A tyrosine on a β-strand, flanked by serines and close to a proline, marked the binding site on the target, a SAM-dependent methyltransferase from Bacilli. The binder was a nanobody. All structures and outcomes were computed, and nothing was measured in a laboratory.

Target sequence: EEGEVIALIKPQFEAGREAVGKNGIVRDAQTHQKILEDILSFAAQGGYDVLEVSYSPITGGEGNIEFLAHLRKVPESGTINSAINMAEVVSNAHEQFDHK

Starting nanobody: QVQLVESGGGLVQAGGSLRLSCAASGYTDSIFWMGWFRQAPGKEREGVAAMVTSGNAALYADSVKGRFTISRDKGKNTVYLQMDSLKPEDTATYYCAADLRVLSPKGNDQWGQGTQVTVSS

Computed backbone of the complex, before any changes:
């Protein structure tokens, strides 16, 4: 019953109307971090422990940076592993993809 | 710290096959995913395939889906990329990469030295 799941997080589909204004593309590191924090907090409230987070080595269709989360279903509210550094996850993604 | 060693590159005719290997050594318990990037001269580096270690989930770029297969030795930190139906467009330097879990103080990525794959027409 305790399921583990790998979730693919696609920021361009999670951003609010303001973040996708003119182009519909999310490229800002601060916006990526905010989306990650919001989505993972929602997952924890929804009954998942968040064990690990990283960027996806495979980008989306327009080169959008995407992220991977390792989740574990729990009976009640879950927690986010305090060792995760969201800012570093986002920074590493941009280091990999911003100039190639 | 993790060391990655690629092997298996070479010269092959279009339609042929190659199998790449990437062996990880060192502190490998922290690896979250292992995968492959490639870069041809004058082109941007692109992700090709990746294996998430905790569930053996495979991810593929659309350009290689159906032709390339990533696999992993169970219990080992070695991944393989079986490349079938190779095309001249697959010519590139292929790099193994690994994302470390939150234990790495210098960031989450480690890279191999690269192995050349050349597909002739």
């Amino acid at each position: 019953e305790e399921g583990e799941v790998i979730a693919l997080i696609k920021p361009q589909f999670e951003a609010g109307r303001e973040a996708v204004g003119k182009n519909g593309i999310v490229r800002d590191a601060q916006t990526h971090q905010k989306i990650l924090e919001d989505i993972l907090s929602f997952a924890a409230q929804g009954g998942y422990d968040v064990l690990e987070v990283s960027y996806s080595p495979i980008t989306g269709g327009e080169g959008n940076i995407e992220f991977l989360a390792h989740l574990r279903k729990v009976p009640e509210s879950g927690t986010i592993n305090s060792a995760i550094n969201m800012a570093e996850v986002v920074s590493n993604a941009h280091e990999q993809f911003d100039h190639k | 710290q993790v060391q990655l060693v690629e092997s298996g590159g070479g010269l092959v005719q279009a339609g042929g096959s190659l199998r790449l290997s990437c062996a990880a050594s060192g502190y490998t318990d922290s690896i979250f995913w292992m995968g492959w990037f490639r870069q041809a001269p004058g082109k941007e580096r692109e992700g090709v395939a990746a294996m998430v270690t905790s569930g053996n989930a495979a991810l593929y770029a659309d350009s290689v889906k159906g032709r390339f297969t990533i696999s992993r030795d169970k219990g080992k930190n070695t991944v393989y990329l079986q490349m079938d139906s190779l095309k001249p467009e697959d010519t590139a330097t292929y790099y193994c990469a690994a994302d470390l879990r939150v234990l790495s103080p210098k960031g989450n990525d480690q890279w191999g030295q690269g192995t050349q794959v050349t597909v002739s027409s």

Residues are numbered sequentially along each chain, without an antibody numbering scheme. Each trial modified the best design so far, called the parent sequence, and replacements were carried forward only where stated.

## Trial 1: W33F, D109N

Trp33 in CDR1 hydrogen-bonded to target Ser54 and the Tyr55 backbone while resting against Tyr55 and Pro57. Asp109 in CDR3 also hydrogen-bonded to target Tyr55. By the model's reckoning, the variant was a far weaker binder than the parent sequence. It could not be placed reliably. Losing the indole's hydrogen-bond donor may have mattered, but either replacement could have been responsible.

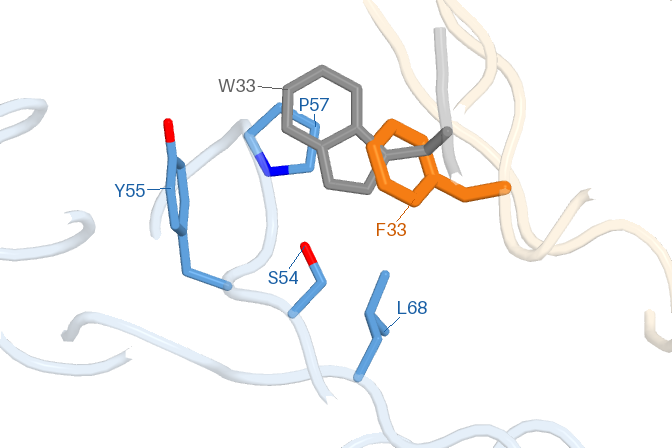
W33F beside target Ser54, Tyr55 and Pro57, with the old side chain gray, the new one orange and target residues blue. In every panel, a dashed line is a polar contact in that particular model; only those that persist from model to model count as bonds in the text.

## Trial 2: P105Y, G107H

In CDR3, Pro105 grazed target Glu88, and Gly107 grazed target Asn92. The predicted interaction was essentially unaffected. Tyr105 found no lasting partner and His107 only brushed Asn92, suggesting that both rings remained peripheral.

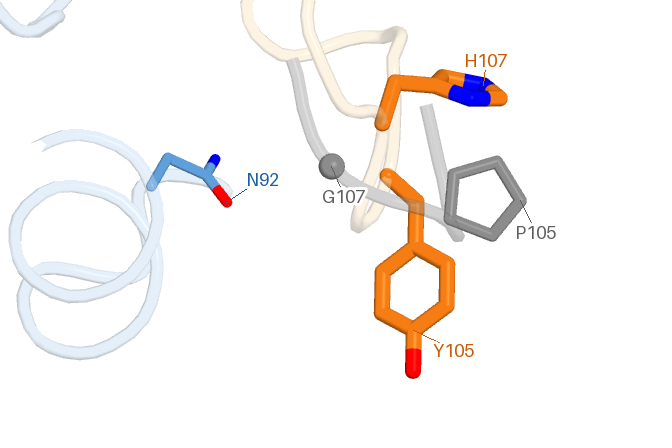
P105Y and G107H with target Asn92.

## Trial 3: S30G, V102A, N108G

Val102 in CDR3 lay against target Ala83, while binder Ser30 and Asn108 had no stable contacts. The variant was expected to bind about as avidly as the parent sequence. Ala102 skimmed target Val53, Glu88 and Val89. Elsewhere, new packing against target Ile6, Val53 and His70 may have balanced lost contacts with Ala83 and Lys100.

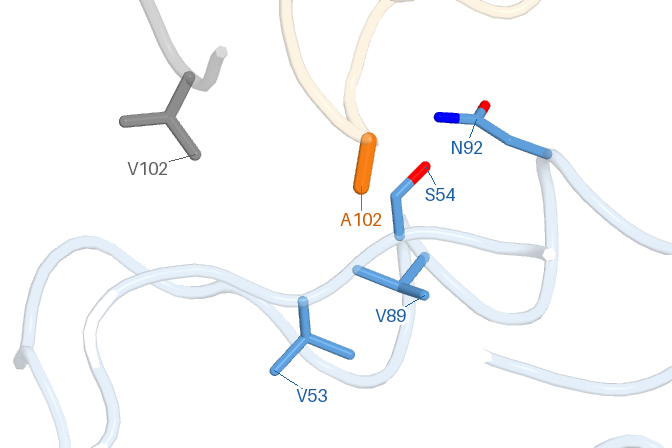
V102A near target Val53 and Val89, with the old binder superimposed on the new pose.

## Trial 4: G107H, N108K

Binder Gly107 lightly touched target Asn92, and its neighbor Asn108 was unengaged. The computed binding verdict was steady. His107 packed against target Glu88 and hydrogen-bonded to it, while its backbone bonded to target Asn92; Lys108 stayed free. The added contacts brought no evident benefit.

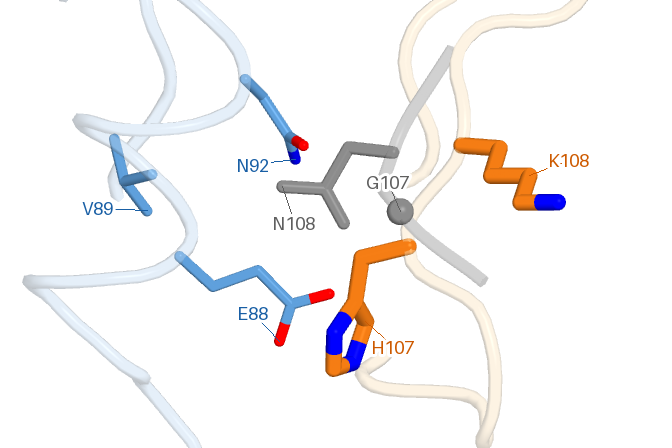
G107H and N108K with target Glu88 and Asn92.

## Trial 5: F32M, L59D, N108T

Phe32 in CDR1 nestled among target Glu52, Ser54, Leu68 and His70. Leu59 in CDR2 also met Leu68, whereas binder Asn108 had no partner. The model judged the variant a much weaker binder and gave no dependable arrangement. Removing the ring and putting a charge beside a hydrophobic leucine were both plausible causes.

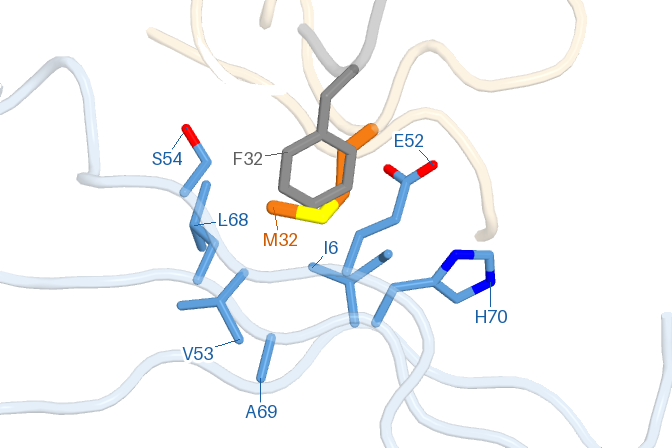
F32M among target Glu52, Ser54, Leu68 and His70.

## Trial 6: D99Y

Asp99 in CDR3 hydrogen-bonded to target Ser54. The modelled interaction benefited, and D99Y entered the parent sequence. Tyr99 lay against target Ser54 and Tyr55. The gain may have owed less to the ring than to removing a carboxylate, which is costly to shield from water beside neutral residues.

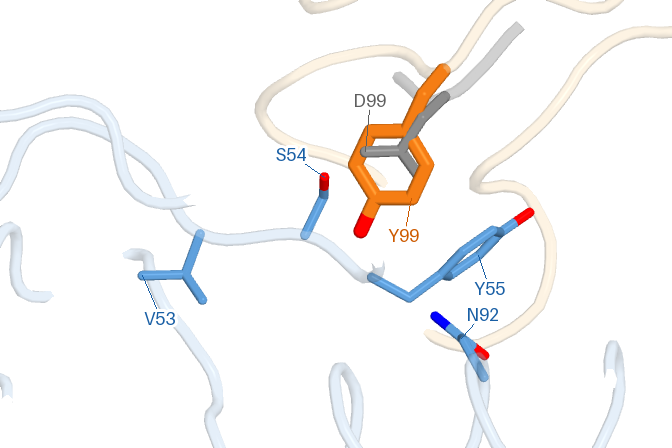
D99Y beside target Ser54 and Tyr55.

## Trial 7: L59N, Y99W

Binder Leu59 contacted target Leu68, and binder Tyr99 covered target Ser54 and Tyr55. The variant was expected to bind far less avidly than the parent sequence. No convincing complex emerged. Asparagine may have been too polar for its hydrophobic neighbor, or tryptophan too bulky.

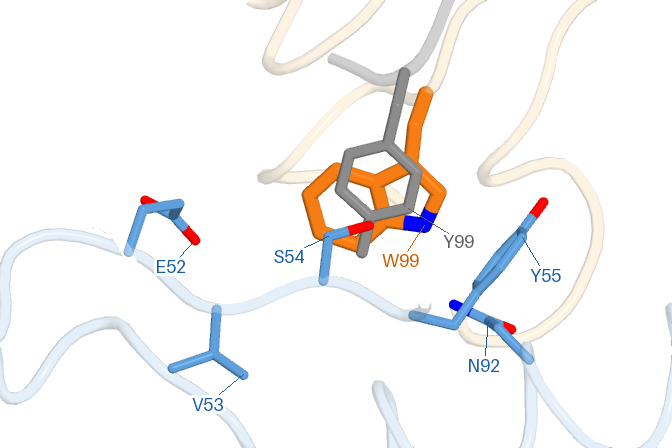
Y99W beside target Ser54 and Tyr55.

## Trial 8: F32M, Y99I

Binder Phe32 and Tyr99 both met target Ser54, with the former also reaching Glu52, Leu68 and His70 and the latter Tyr55. Predicted binding worsened greatly. The binder's position became uncertain. The shared F32M suggested the same cause as in trial 5, although neither trial isolated it.

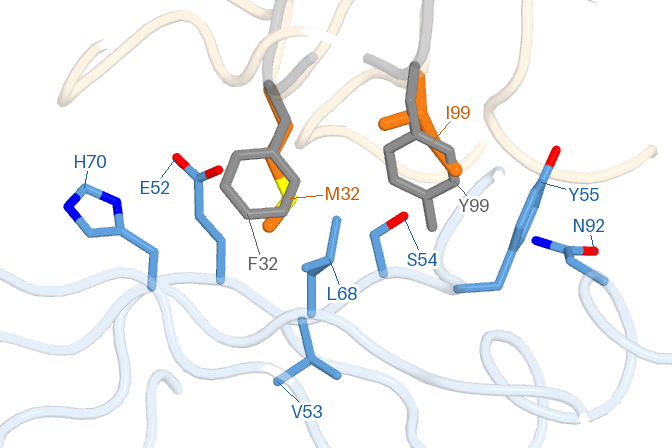
F32M and Y99I with target Glu52, Ser54, Tyr55 and His70.

## Trial 9: F32G, N108R

Binder Phe32 occupied the patch around target Glu52 and His70, while binder Asn108 remained free. By the model's reckoning, the variant was a weaker binder. Gly32 lost the patch, but Arg108 formed a salt bridge with target Glu88, and binder Tyr99 hydrogen-bonded to target Asn92. These additions perhaps softened the loss of the ring.

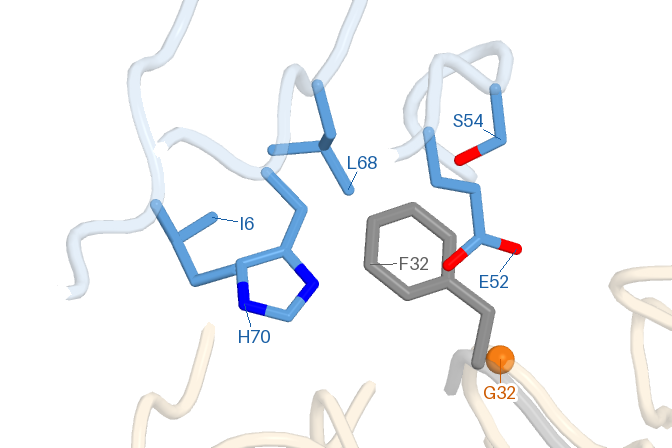
F32G among target Glu52, Ser54, Leu68 and His70.

## Trial 10: A57R, P105K

Ala57 in CDR2 had no consistent contact, and binder Pro105 grazed target Glu88. The predicted interaction benefited, and both replacements were kept. Arg57 lay along target Ile6 and hydrogen-bonded to its backbone, whereas Lys105 found no partner. Arginine's long, polar-tipped side chain offered a likely explanation, though it was not tested alone.

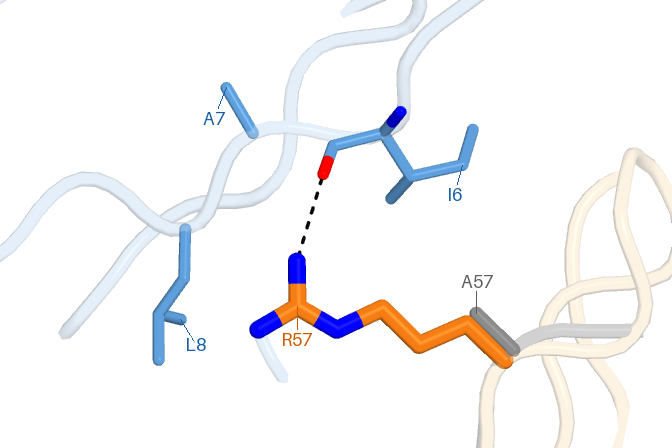
A57R beside target Ile6, Ala7 and Leu8.

## Trial 11: F32L

Binder Phe32 now rested on target Glu52, Ser54 and His70. The variant was expected to bind much less avidly than the parent sequence. Leu32 only skimmed target Ile6, Glu52 and Ser54, and binder Arg57 lost its packing against Ile6. This single replacement suggested that the patch needed a broad, flat ring as well as hydrophobicity.

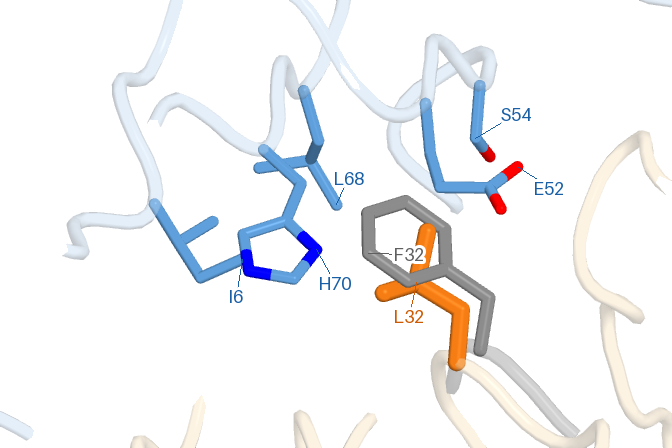
F32L among target Ile6, Glu52, Ser54 and His70.

## Trial 12: N56R, K106R

Neither Asn56 in CDR2 nor Lys106 in CDR3 had a regular partner. The computed binding verdict was little changed. Both arginines remained unengaged, which probably explained their small effect, although binder Ser54 lost a hydrogen bond to target His70.

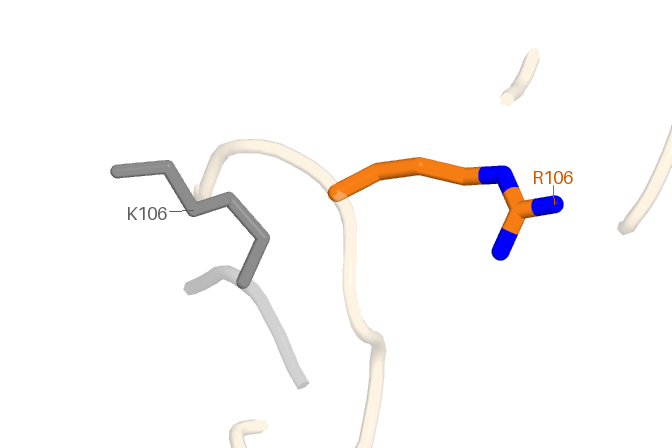
K106R, with the old binder superimposed on the new pose and no target residue near enough to draw.

## Trial 13: F32I, S54A, Y99F

Binder Phe32 met target Glu52, Ser54 and His70. The binder's own Ser54 hydrogen-bonded to that histidine, and its Tyr99 covered target Ser54 and Tyr55. The model rated the variant a far weaker binder. Phe99 preserved the tyrosine's packing and Ala54 still touched His70, but Ile32 retained only Glu52. Losses at positions 32 and 54 plausibly outweighed a new salt bridge from binder Arg101 to target Glu52.

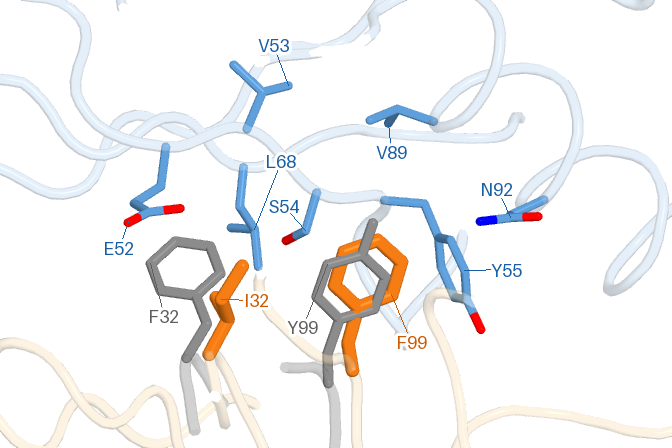
Y99F and F32I with target Glu52, Ser54 and Tyr55.

## Trial 14: N56R, A58I, K106R

Binder Asn56, Ala58 and Lys106 all lacked persistent contacts. The modelled interaction benefited, and all three replacements joined the parent sequence. Arg56 formed a salt bridge with target Glu4 and leaned on Ile6, while binder Leu59 reached target Ile58. The hydrogen bond to target His70 was again lost. The binder's Ile58 and Arg106 stayed free. Since only A58I distinguished this variant from trial 12, it may have acted indirectly by positioning CDR2.

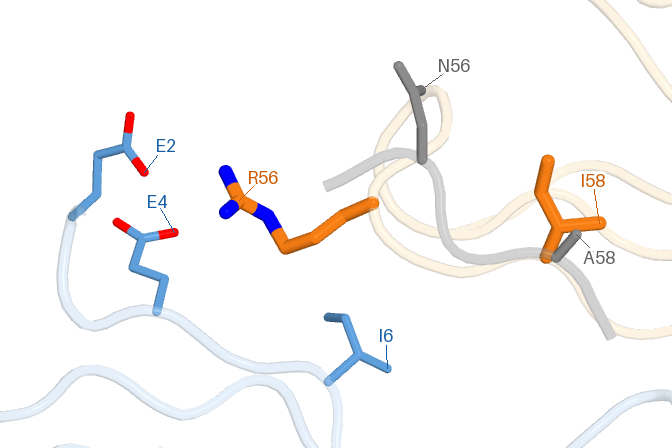
N56R and A58I with target Glu2, Glu4 and Ile6.

## Trial 15: T53D, D109A

Thr53 in CDR2 brushed target Ile6 and His70, and binder Asp109 hydrogen-bonded to target Tyr55. The variant was expected to bind more avidly and became the parent sequence. Asp53 packed against Ile6, binder Val52 gained target Leu68, and binder Arg56 settled against target Glu4 and Val5. Closer CDR2 packing may have outweighed both the lost Tyr55 bond and Asp53's proximity to the similarly charged Glu4. Neither replacement could be credited alone.

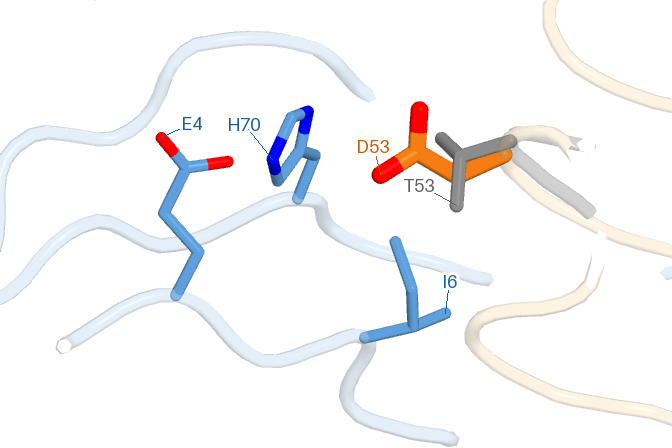
T53D near target Glu4, Ile6 and His70.

## Trial 16: R57K, L59V, N108Q

Binder Arg57 bonded to the target's Ile6 backbone, Leu59 contacted target Ile58 and Leu68, and Asn108 grazed target Asn92 and Glu95. Computed binding worsened. Lys57 kept the packing without the hydrogen bond, Val59 lost Leu68, and Gln108 brushed only Asn92. The shorter CDR2 side chains probably lacked sufficient reach.

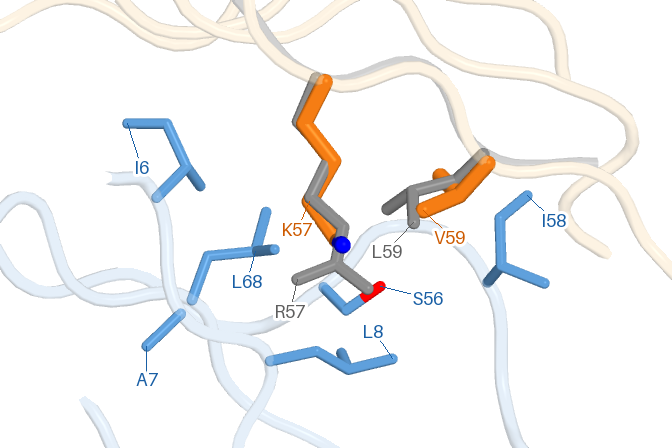
R57K and L59V with target Ile6, Ile58 and Leu68.

## Trial 17: R56D, N108F

Binder Arg56 paired with target Glu4 and lay along Val5 and Ile6, while binder Asn108 skimmed target Asn92 and Glu95. By the model's reckoning, the variant was weaker than the parent sequence. Asp56 merely grazed Ile6 and Phe108 grazed Asn92, although binder Phe32 regained target Leu68. Reversing the charge near Glu4, and so losing the salt bridge, was the likelier cause.

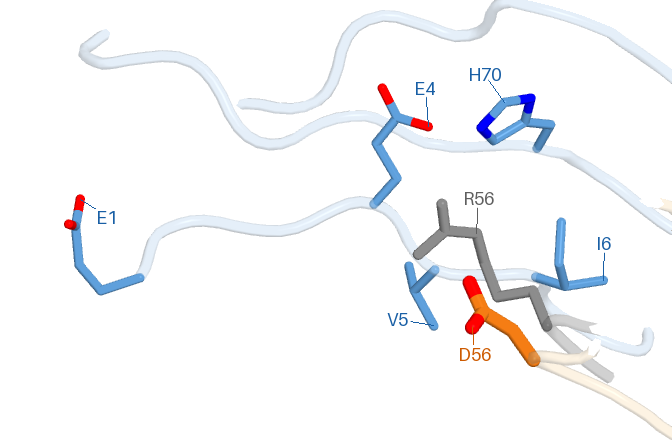
R56D near target Glu4, Val5 and Ile6.

## Trial 18: F32R, V52A, N108D

Binder Phe32 contacted target Ile6, Glu52, Ser54 and His70. Val52 in CDR2 spanned target Ile6 and Leu68, and binder Asn108 brushed target Asn92 and Glu95. The predicted interaction suffered severely. No trustworthy placement remained, so the loss of hydrophobic packing at positions 32 and 52 could only be suspected.

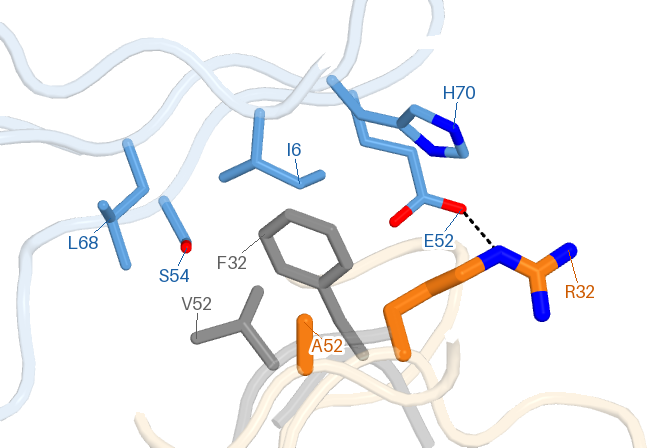
F32R and V52A with target Ile6, Glu52, Leu68 and His70.

## Trial 19: Y99T

Binder Tyr99 rested on target Ser54 and Tyr55. The variant was expected to bind about as avidly as the parent sequence, which was retained. Thr99 scarcely reached Ser54, and binder Gly107 lost a backbone hydrogen bond to target Asn92. The ring thus appeared dispensable in this background, consistent with trial 6 having gained by removing a charge.

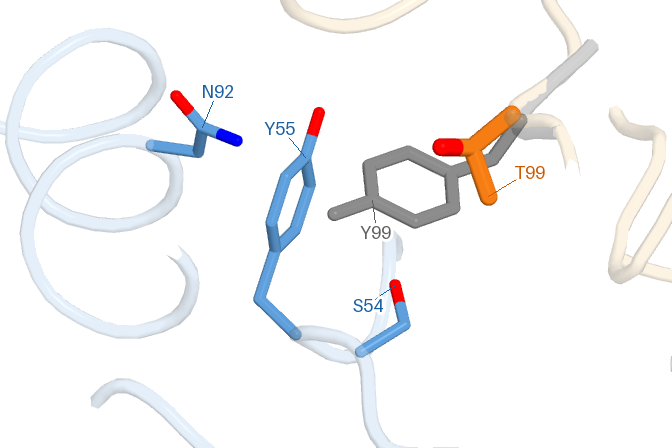
Y99T with target Ser54, Tyr55 and Asn92.

## The resulting design

The best design came from trial 15 and was predicted to bind far better than the starting nanobody. It carried T53D, N56R, A57R, A58I, D99Y, P105K, K106R and D109A.

Final sequence: QVQLVESGGGLVQAGGSLRLSCAASGYTDSIFWMGWFRQAPGKEREGVAAMVDSGRRILYADSVKGRFTISRDKGKNTVYLQMDSLKPEDTATYYCAAYLRVLSKRGNAQWGQGTQVTVSS

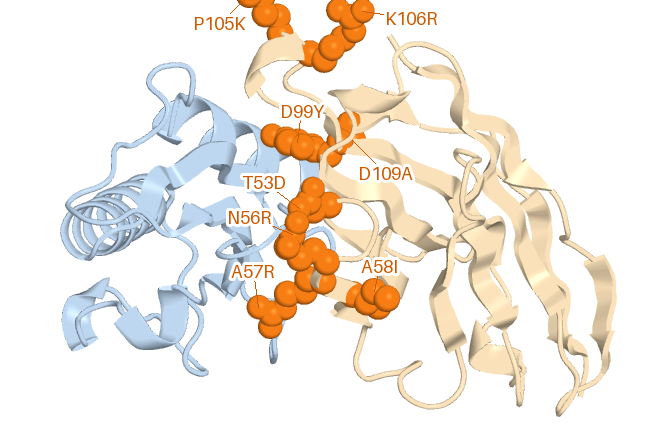
The whole final complex, with the target pale blue, the binder pale orange and side chains that differ from the start shown as orange spheres.

The predictions favored an aromatic pair in CDR1, with Phe32 against target Glu52, Ser54 and His70, and Trp33 packing and hydrogen-bonding around target Tyr55. In CDR2 they favored hydrophobic Val52 and Leu59 over target Leu68, Arg56 reaching target Glu4, and Arg57 bonding to the target's Ile6 backbone, apparently with indirect support from binder Ile58. Position 99 accepted neutral tyrosine or threonine, while positions 105 to 108 tolerated varied side chains. Framework Phe37, Glu44 and Trp111 contacted the target from Gln96 to His99 but were never varied.

The clearest change to avoid was replacing Phe32, since every variant lacking it fared worse in the predictions. Aspartate at position 99 was also disfavored. With less certainty, because the replacements came in combination, the predictions argued against removing Trp33, shortening Leu59 or making it polar, and exchanging the arginines at positions 56 and 57.